Client: The target is the chemotaxis protein CheW: MAQALTALLAGGDDRQVISFEVAGQEFCLDVGSVRELRGFTEPTPMPDSPPYVTGVINLRGTVMPVIDLRARLGFAGLDAAARPVIVVIESGDDCAGLMVDAVCDTYTVAPEDVTPPPGFSEYSGDGLVSAVIKAGDKMIILLSADTLLPQGLAAAA

The starting minibinder is: ERPFSLIDFLEELLEAVKEQLEEVEDSEDDDGADGEIKRLRELYDLVKEILERLEKVNARRARRRP

Backbone model:
């Protein structure tokens, strides 16, 4: 009984994340939210989209919006990355490409290194930041794929 | 609806960490709350360093040529 409880607590689920860089800061997403990584493909511009949506791409017959993560995070107009990468994310039936500056690596993150964001302000981005992860002497910001995906495409049903 | 700003988020995080650090220090948990104080202090320093770096990046973008 006590042994089983101890094993459950000690076996707290590590999570795997894929990290990437935007504006010199490292961010990550749960691996389960990432469909694939692709080199940059020029999106086709789309009128009347949010300012952080640069357009759409077609990946093997699937059309999806491309989100400029610099703009989504409040850094619109910064210098373009030399070789941006598209991180294809999904949640449910919705997909989007995240344009990031570079992809770093995968990490296995122990629960003790994860700090949930403080719940002290409704202006903290509507759950865009899921957690802050300490990795040695740097900080990695965990984002929510659900919050990143444009809601208007799915809500129309 | 206000667009998300990472700088604003980090400023709020910094204040929350500072407030939590003050609470731990006031509790006098055994003066050996060193682990929690150290963790919070390291988090504070990391957030502050990132915030300073991102503010420099934003200042470069906002500069009009003066």
């Amino acid at each position: 009984m006590a042994q089983a409880l101890t094993a459950l607590l000690a076996g707290g689920d590590d999570r795997q994340v894929i990290s990437f860089e935007v504006a010199g800061q490292e961010f990550c997403l749960d691996v389960g939210s990432v469909r694939e990584l692709r080199g940059f493909t020029e999106p086709t511009p789309m009128p009347d989209s949010p300012p952080y949506v640069t357009g759409v791409i077609n990946l093997r017959g699937t059309v999806m919006p491309v989100i400029d993560l610099r703009a989504r995070l409040g850094f619109a107009g910064l210098d373009a990355a030399a070789r941006p990468v598209i991180v294809v994310i999904e949640s449910g039936d919705d997909c989007a490409g995240l344009m990031v500056d570079a992809v770093c690596d995968t990490y296995t993150v122990a629960p003790e290194d994860v700090t949930p964001p403080p719940g002290f302000s409704e202006y903290s981005g509507d759950g865009l930041v899921s957690a802050v992860i300490k990795a040695g002497d740097k900080m990695i910001i965990l984002l929510s794929a659900d919050t990143l995906l444009p809601q208007g495409l799915a809500a129309a049903a | 609806e206000r667009p998300f700003s990472l700088i604003d988020f980090l400023e709020e995080l910094l204040e929350a960490v500072k407030e939590q650090l003050e609470e731990v220090e006031d509790s006098e948990d055994d003066d050996g709350a060193d682990g929690e104080i150290k963790r919070l202090r390291e988090l504070y320093d990391l957030v502050k360093e990132i915030l300073e770096r991102l503010e420099k990046v934003n200042a470069r973008r906002a500069r009009r040529r003066p």

Consultant: All structures and binding outcomes here are computer predictions rather than measurements.

Client: Does the binder variant L6N/I7V/A16G/L43R bind more strongly or more weakly than the start?

Consultant: More weakly, by prediction, so the start remains the template, the best design so far. Binder L6 originally rests against target F27 and F75, I7 against target F75, and A16 against target P118 and F120, while L43 grazes target V132 and M139. The variant cannot be placed reliably. Putting polar asparagine and charged arginine beside nonpolar surfaces is a plausible cause.

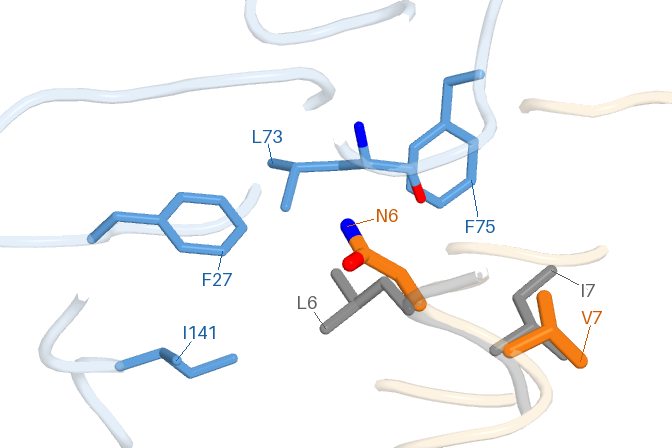
L6N and I7V, overlaid on the earlier pose, with old side chains gray, new ones orange, and target F27, L73, F75 and I141 blue. The close-ups each come from a single predicted structure, whose polar contacts are dashed; the text goes by what most predictions agree on, which may be fewer bonds.

Client: True or false: L13F/R60E and the template bind about equally?

Consultant: False; the variant is predicted to bind better and becomes the template. Binder L13 contacts only target P118, whereas F13 also reaches P117, F120 and V132. R60E gives up a salt bridge to target D79, and binder E12 and V57 lose contact with target F120 and L78, respectively. Aromatic rings fit well against prolines, so F13 is the likelier source of the gain.

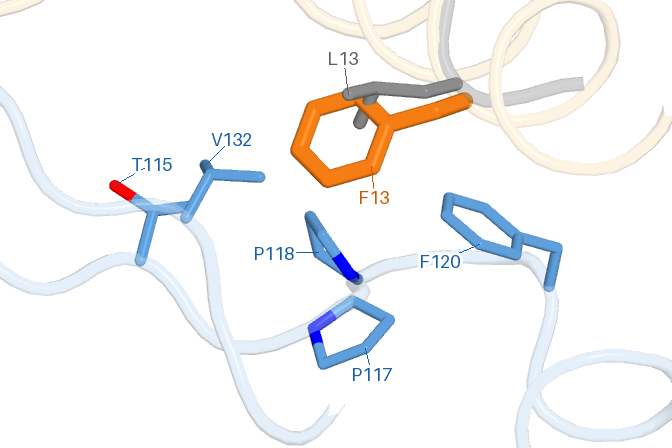
L13F with target T115, P117, P118, F120 and V132.

Client: Is E12R/R39H/E42Q affinity-enhancing, affinity-reducing or neutral?

Consultant: Affinity-reducing in the prediction, so the template stays. E12R trades packing against target Y123 for a faint touch on F120, and R39H loses a hydrogen bond to target T115. E42Q gains one to target K134, apparently too little to compensate.

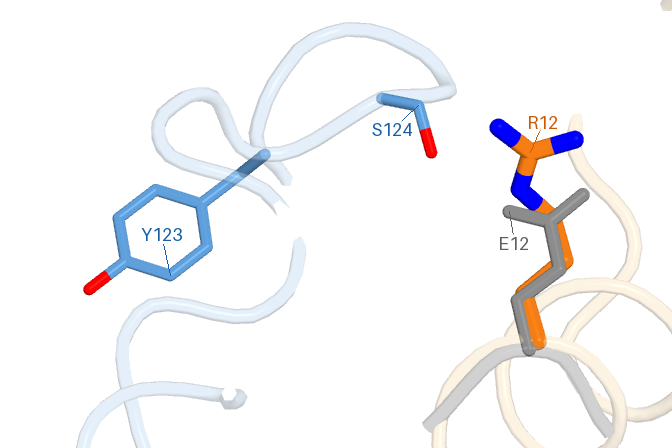
E12R with target Y123 and S124.

Client: Could you say whether F9W/E12V/L54I is favorable for binding?

Consultant: It is predicted to be highly unfavorable and is dropped. In the template, binder F9 lies against target P117, F120 and V129, E12 against target Y123, and L54 against target F75. The variant has no dependable bound structure, so contacts cannot show which mutation is responsible.

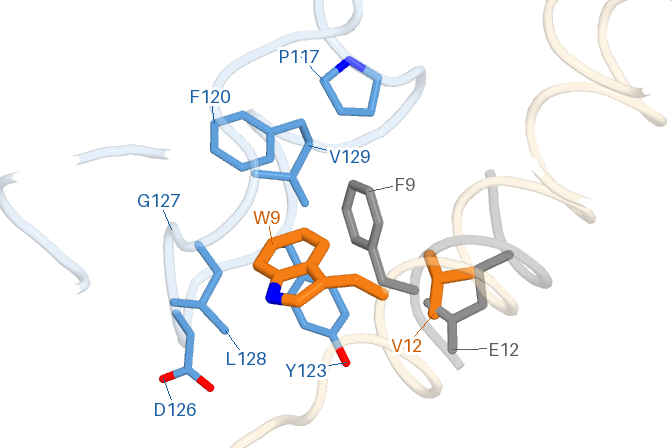
F9W and E12V with target residues including P117, F120, Y123 and V129.

Client: Which word fits the binding of L6F/R39H/E42Y, stronger or weaker?

Consultant: Weaker, by a large predicted margin, and the template holds. Binder L6 nestles among target F27, L73, F75 and I141, R39 hydrogen-bonds to target T115, and E42 skims target K134. No convincing pose emerges for the variant. Phenylalanine may crowd the space that leucine fills, though the other mutations could contribute.

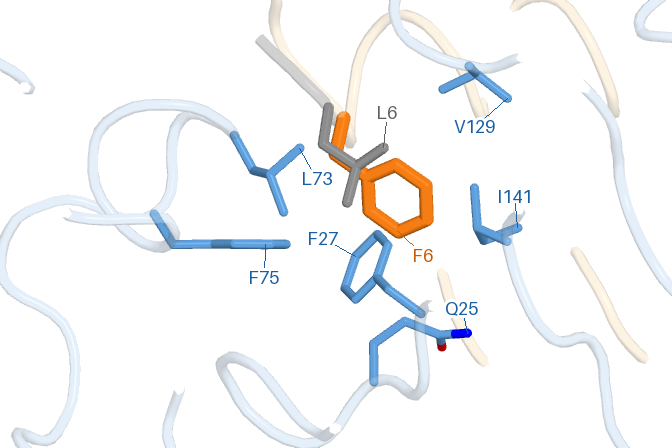
L6F with target residues including F27, L73, F75 and I141.

Client: Suppose I claim that I7L/Q20D/L54G/R61K binds about as well as the template. Is that true?

Consultant: No; its modelled binding is far worse, and it is set aside. Binder I7 and L54 both cover target F75 in the template, Q20 brushes target P118, and R61 engages target A76, G77 and D79. The variant's placement is uncertain. L54G is a reasonable suspect, since glycine removes a nonpolar side chain and tends to loosen helices.

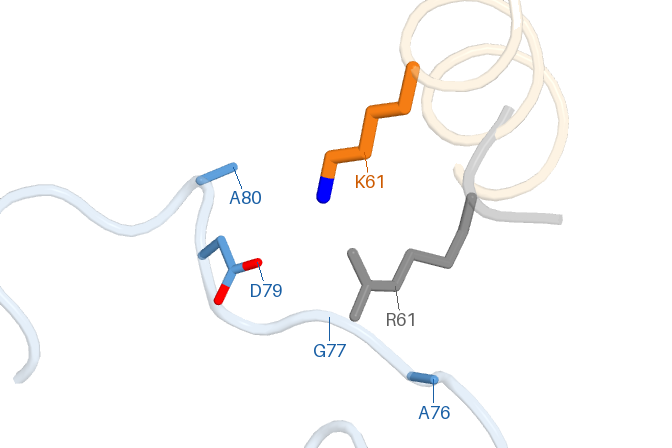
R61K, overlaid on the earlier pose, with target A76, G77, D79 and A80.

Client: How would you classify the effect of F13M/R53S on affinity?

Consultant: As a predicted reduction, so neither mutation is kept. The variant removes the ring that meets target P117, P118, F120 and V132, along with the arginine that hydrogen-bonds to target Q25. Either loss could matter, and the new complex is too uncertain to tell them apart.

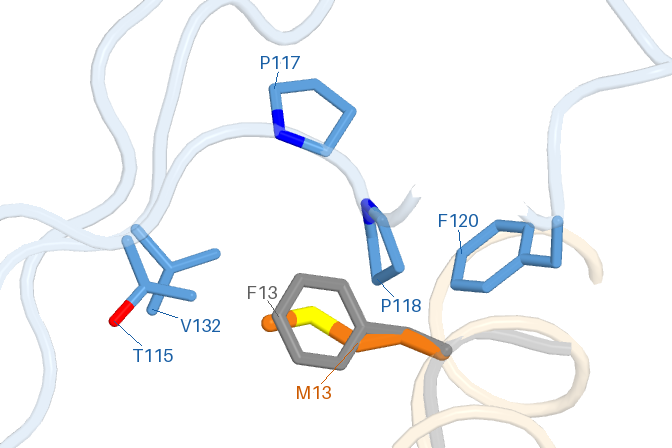
F13M with target T115, P117, P118, F120 and V132.

Client: Is L6I/F9W/R39D/R61A a favorable change?

Consultant: Yes, it is predicted to be favorable, and it becomes the template. In the binder's first helix, I6 preserves leucine's packing and its backbone hydrogen bond to target L73. W9 keeps target P117 and V129 and exchanges F120 for Y123, S124 and V132. R39D loses the bond to target T115, and R61A retains only target G77. Tryptophan's broader ring may outweigh those losses, which suggests that its earlier setback depended on the accompanying mutations.

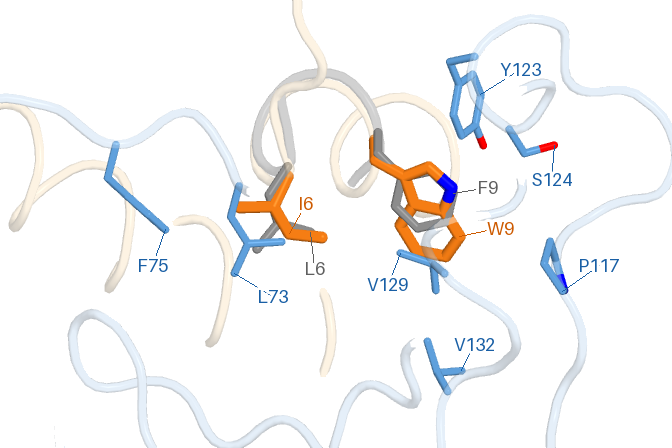
L6I and F9W with target L73, F75, P117, Y123, S124, V129 and V132.

Client: Is binding stronger or weaker with R2P/E12A/E22D/L54F?

Consultant: Neither; it is predicted to be about equal, so the template stays. Binder positions 2 and 22 have no lasting target contact before or after, and A12 still meets target Y123. F54 keeps target F75 and adds Q25, while binder F4 picks up target G125. The extra contacts bring no evident benefit.

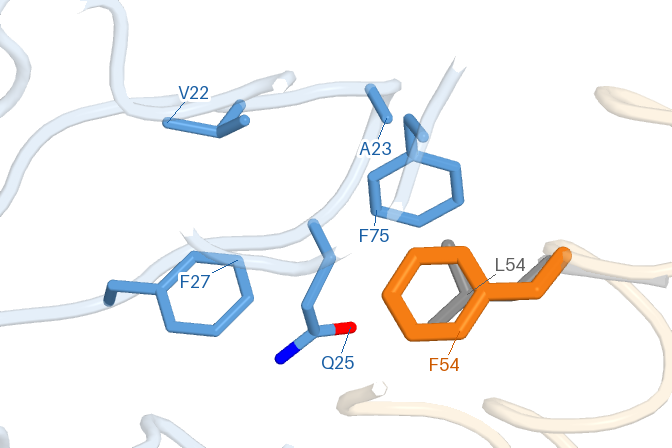
L54F with target V22, A23, Q25, F27 and F75.

Client: True or false: D8N/I50A/R65N roughly matches the template in binding?

Consultant: False; computed binding improves, and this is the new template. Near the binder's end, N65 makes a hydrogen bond to the backbone of target G77 that arginine lacked. I50A largely withdraws from target Q25 and M139, and position 8 has no stable partner either way. Elsewhere, binder F4 gains target G125, F13 gains target T115, and D39 forms a salt bridge with target K134. The small alanine may let the helices settle differently, but its effect is not isolated.

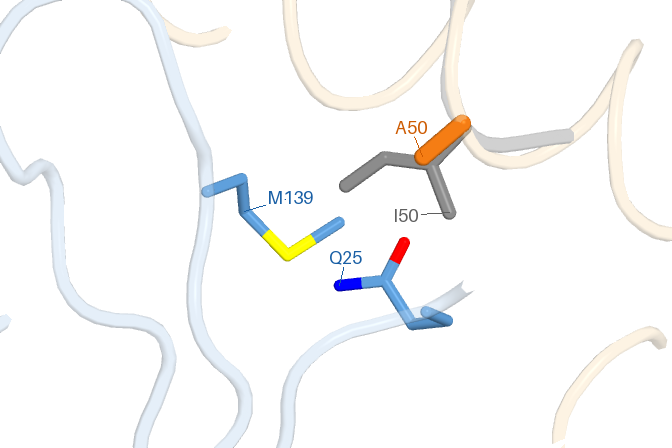
I50A with target Q25 and M139.

Client: Does F4I/N8S/V57Y enhance affinity, reduce it or leave it alone?

Consultant: It sharply reduces predicted affinity and is discarded. F4I gives up packing against target L73 while gaining backbone hydrogen bonds to R72 and G74. Binder position 8 stays unengaged. Y57 reaches beyond target L78 to A23, R70 and F75, but the salt bridges to target K134 and D79 disappear, as does binder A61's contact with target G77. The new contacts may come at the cost of a better overall fit.

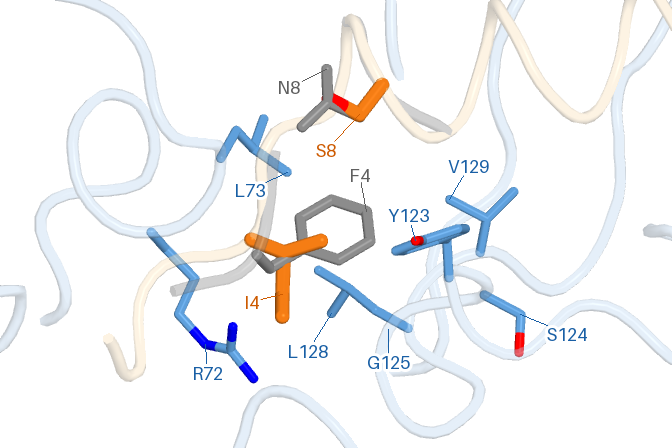
F4I and N8S with target residues including R72, L73, Y123, G125 and L128.

Client: Would F4Y/A50M/R53Q be favorable for binding?

Consultant: No, the prediction is strongly unfavorable, and the template stands. Binder Y4 keeps target L73 and L128 but loses G125, and R53Q removes a light touch on target Q25. Binder M50 presses against target Q25, M139 and I141, while contacts with target T115, P118 and K134 are lost elsewhere. Added bulk at position 50 might shift the binder, although the tyrosine could also be responsible.

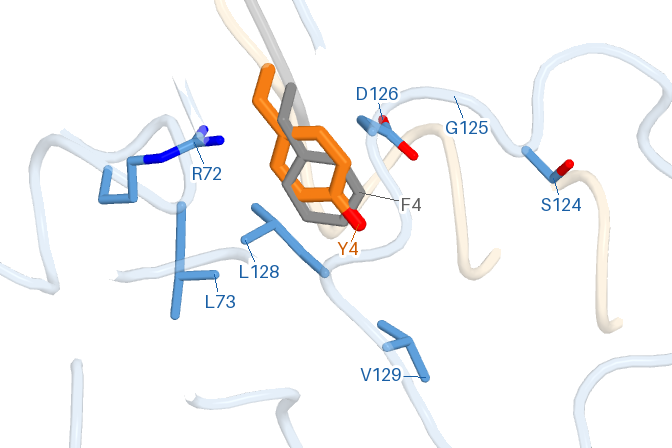
F4Y with target residues including L73, G125 and L128.

Client: Stronger or weaker: which describes S5T/V57L?

Consultant: Neither; expected binding is about the same, and the template is unchanged. Binder T5 firms up a marginal contact with target G74, and L57 adds target A23 to valine's contact with L78. Both larger side chains seem to fit without a clear advantage.

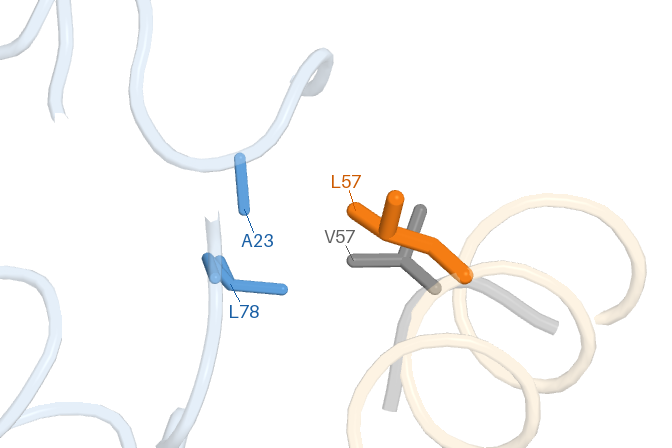
V57L with target A23 and L78.

Client: Is it true that F4V/L54Y and the template bind about equally?

Consultant: No; the variant is predicted to bind far worse and is not kept. Binder F4 spans target L73, G125 and L128, and L54 sits against target Q25 and F75. Valine may be too short for the first site, or tyrosine's hydroxyl awkward at the second, but there is no trustworthy pose to check either idea.

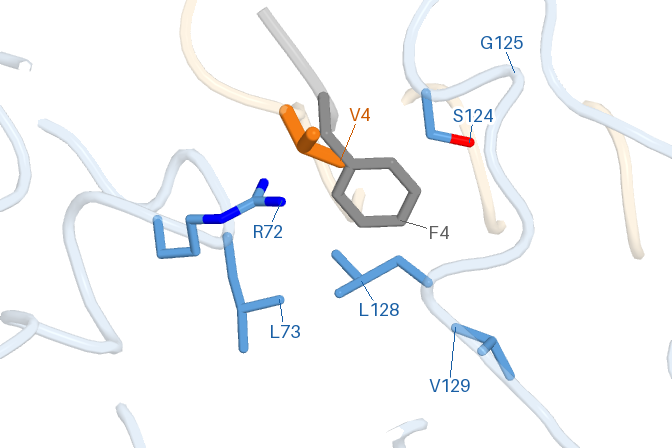
F4V with target residues including L73, G125 and L128.

Client: Where does E12A/E28G fall: enhancing, reducing or neutral?

Consultant: Neutral for predicted affinity, so the template remains. E12A loses contact with target F120 and Y123, but binder W9 picks up that tyrosine, perhaps compensating. Binder loop position 28 has no persistent contact in either form. The salt bridge from binder D39 to target K134 also goes, suggesting that it is dispensable.

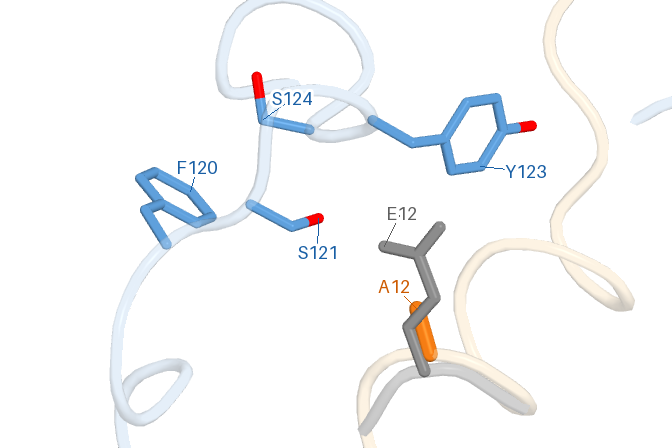
E12A with target F120, S121, Y123 and S124.

Client: Does F4I/E12A/N58P count as a favorable change?

Consultant: No, it is modelled as unfavorable and is dropped. Binder I4 loses all of phenylalanine's packing, and A12 keeps target Y123 but not F120. N58P exchanges a glancing contact with target F75 for a backbone hydrogen bond with A76. Binder I7 and V57 gain target F75, while contacts with target S124, L78 and G77 are lost. The missing ring at position 4 and a proline within a helix are both plausible costs.

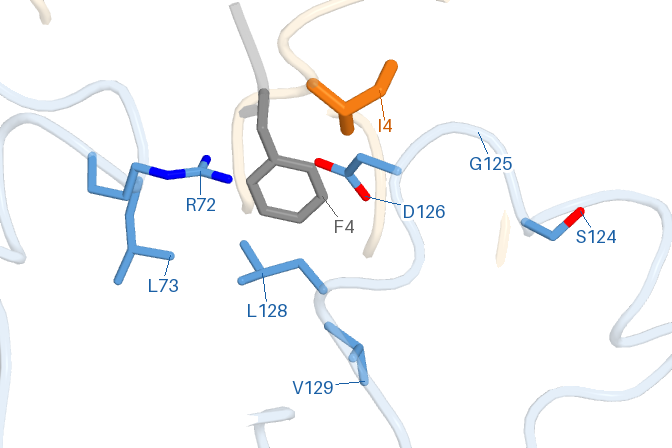
F4I with target residues including R72, L73, G125 and L128.

Client: Does A16M/V57L/N58Q make binding stronger or weaker?

Consultant: Stronger, according to the prediction, and it becomes the template. Binder M16 meets target P118 as alanine did, and W9 now reaches that proline too. L57 again adds target A23 to L78, and Q58 replaces a faint contact with target F75 by a hydrogen bond to the backbone of A76. Since V57L is neutral alongside S5T, the gain may owe more to M16 or Q58.

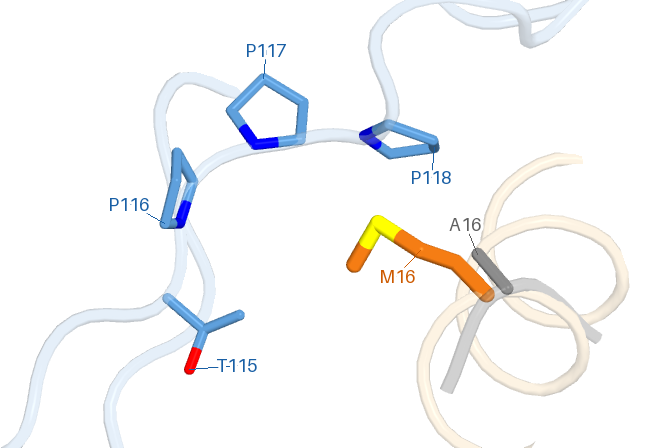
A16M with target T115, P116, P117 and P118.

Client: True or false: S5T/E12A/R64L binds about as well as the template?

Consultant: False; it is predicted to bind worse, so the template stays. Binder T5 settles against target G74, but R64L removes a salt bridge to target D79. Here binder E12 hydrogen-bonds to target S121 and the Y123 backbone, despite the like charge of E122 nearby, whereas A12 only meets target F120. Binder W9, Q58 and A61 also lose contacts. The missing polar interactions probably contribute.

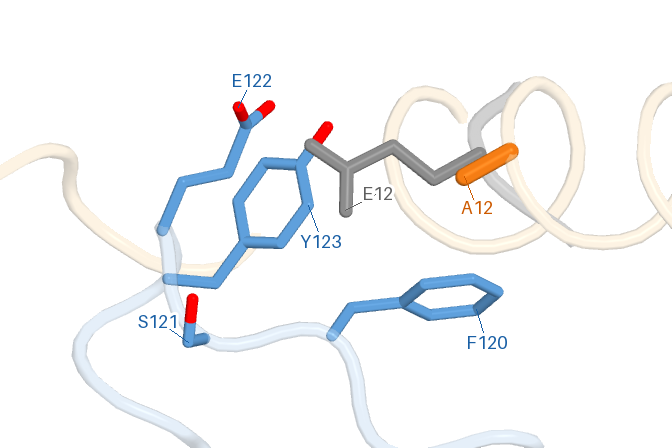
E12A with target F120, S121, E122 and Y123.

Client: Which design is best overall?

Consultant: The one that accumulates L13F/R60E, L6I/F9W/R39D/R61A, D8N/I50A/R65N and A16M/V57L/N58Q. It is predicted to bind far better than the start, with a confidently modelled interface.

Its sequence is: ERPFSIINWLEEFLEMVKEQLEEVEDSEDDDGADGEIKDLRELYDLVKEALERLEKLQAEAARRNP

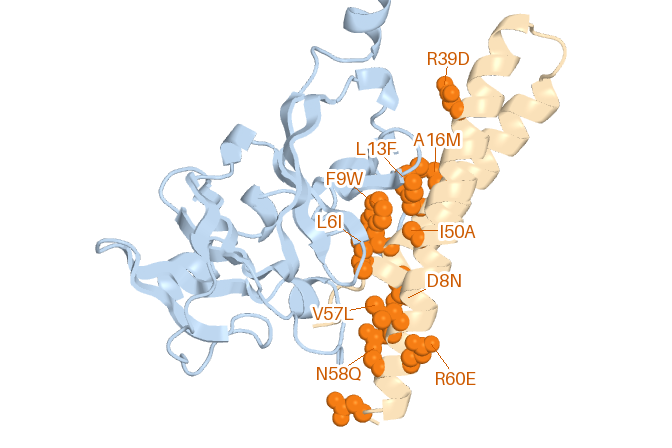
The whole final complex, with the target pale blue, the binder pale orange and side chains that differ from the start as orange spheres.

Client: What does CheW want from a binder?

Consultant: The predictions favor covering two nonpolar patches. Around target F27, L73, F75 and I141, they favor isoleucine or leucine at binder position 6, flanked by F4 and by leucine at 54, where phenylalanine is also tolerated. Around target P117, P118, V129 and V132, they favor aromatic rings at binder positions 9 and 13, with M16 alongside.

Along the binder's second helix and tail, the preferred design has a small residue at 50, an aliphatic one at 57, and polar links from E42, R53, Q58 and R64 to target K134, Q25, A76 and D79, respectively. The value of binder E12 seems to depend on its surroundings.

The predictions argue against replacing binder F4 or F13, putting asparagine or phenylalanine at 6, and introducing glycine at 54, tyrosine at 54 or 57, or proline at 58. Because every variant combines mutations, each of these preferences remains an inference.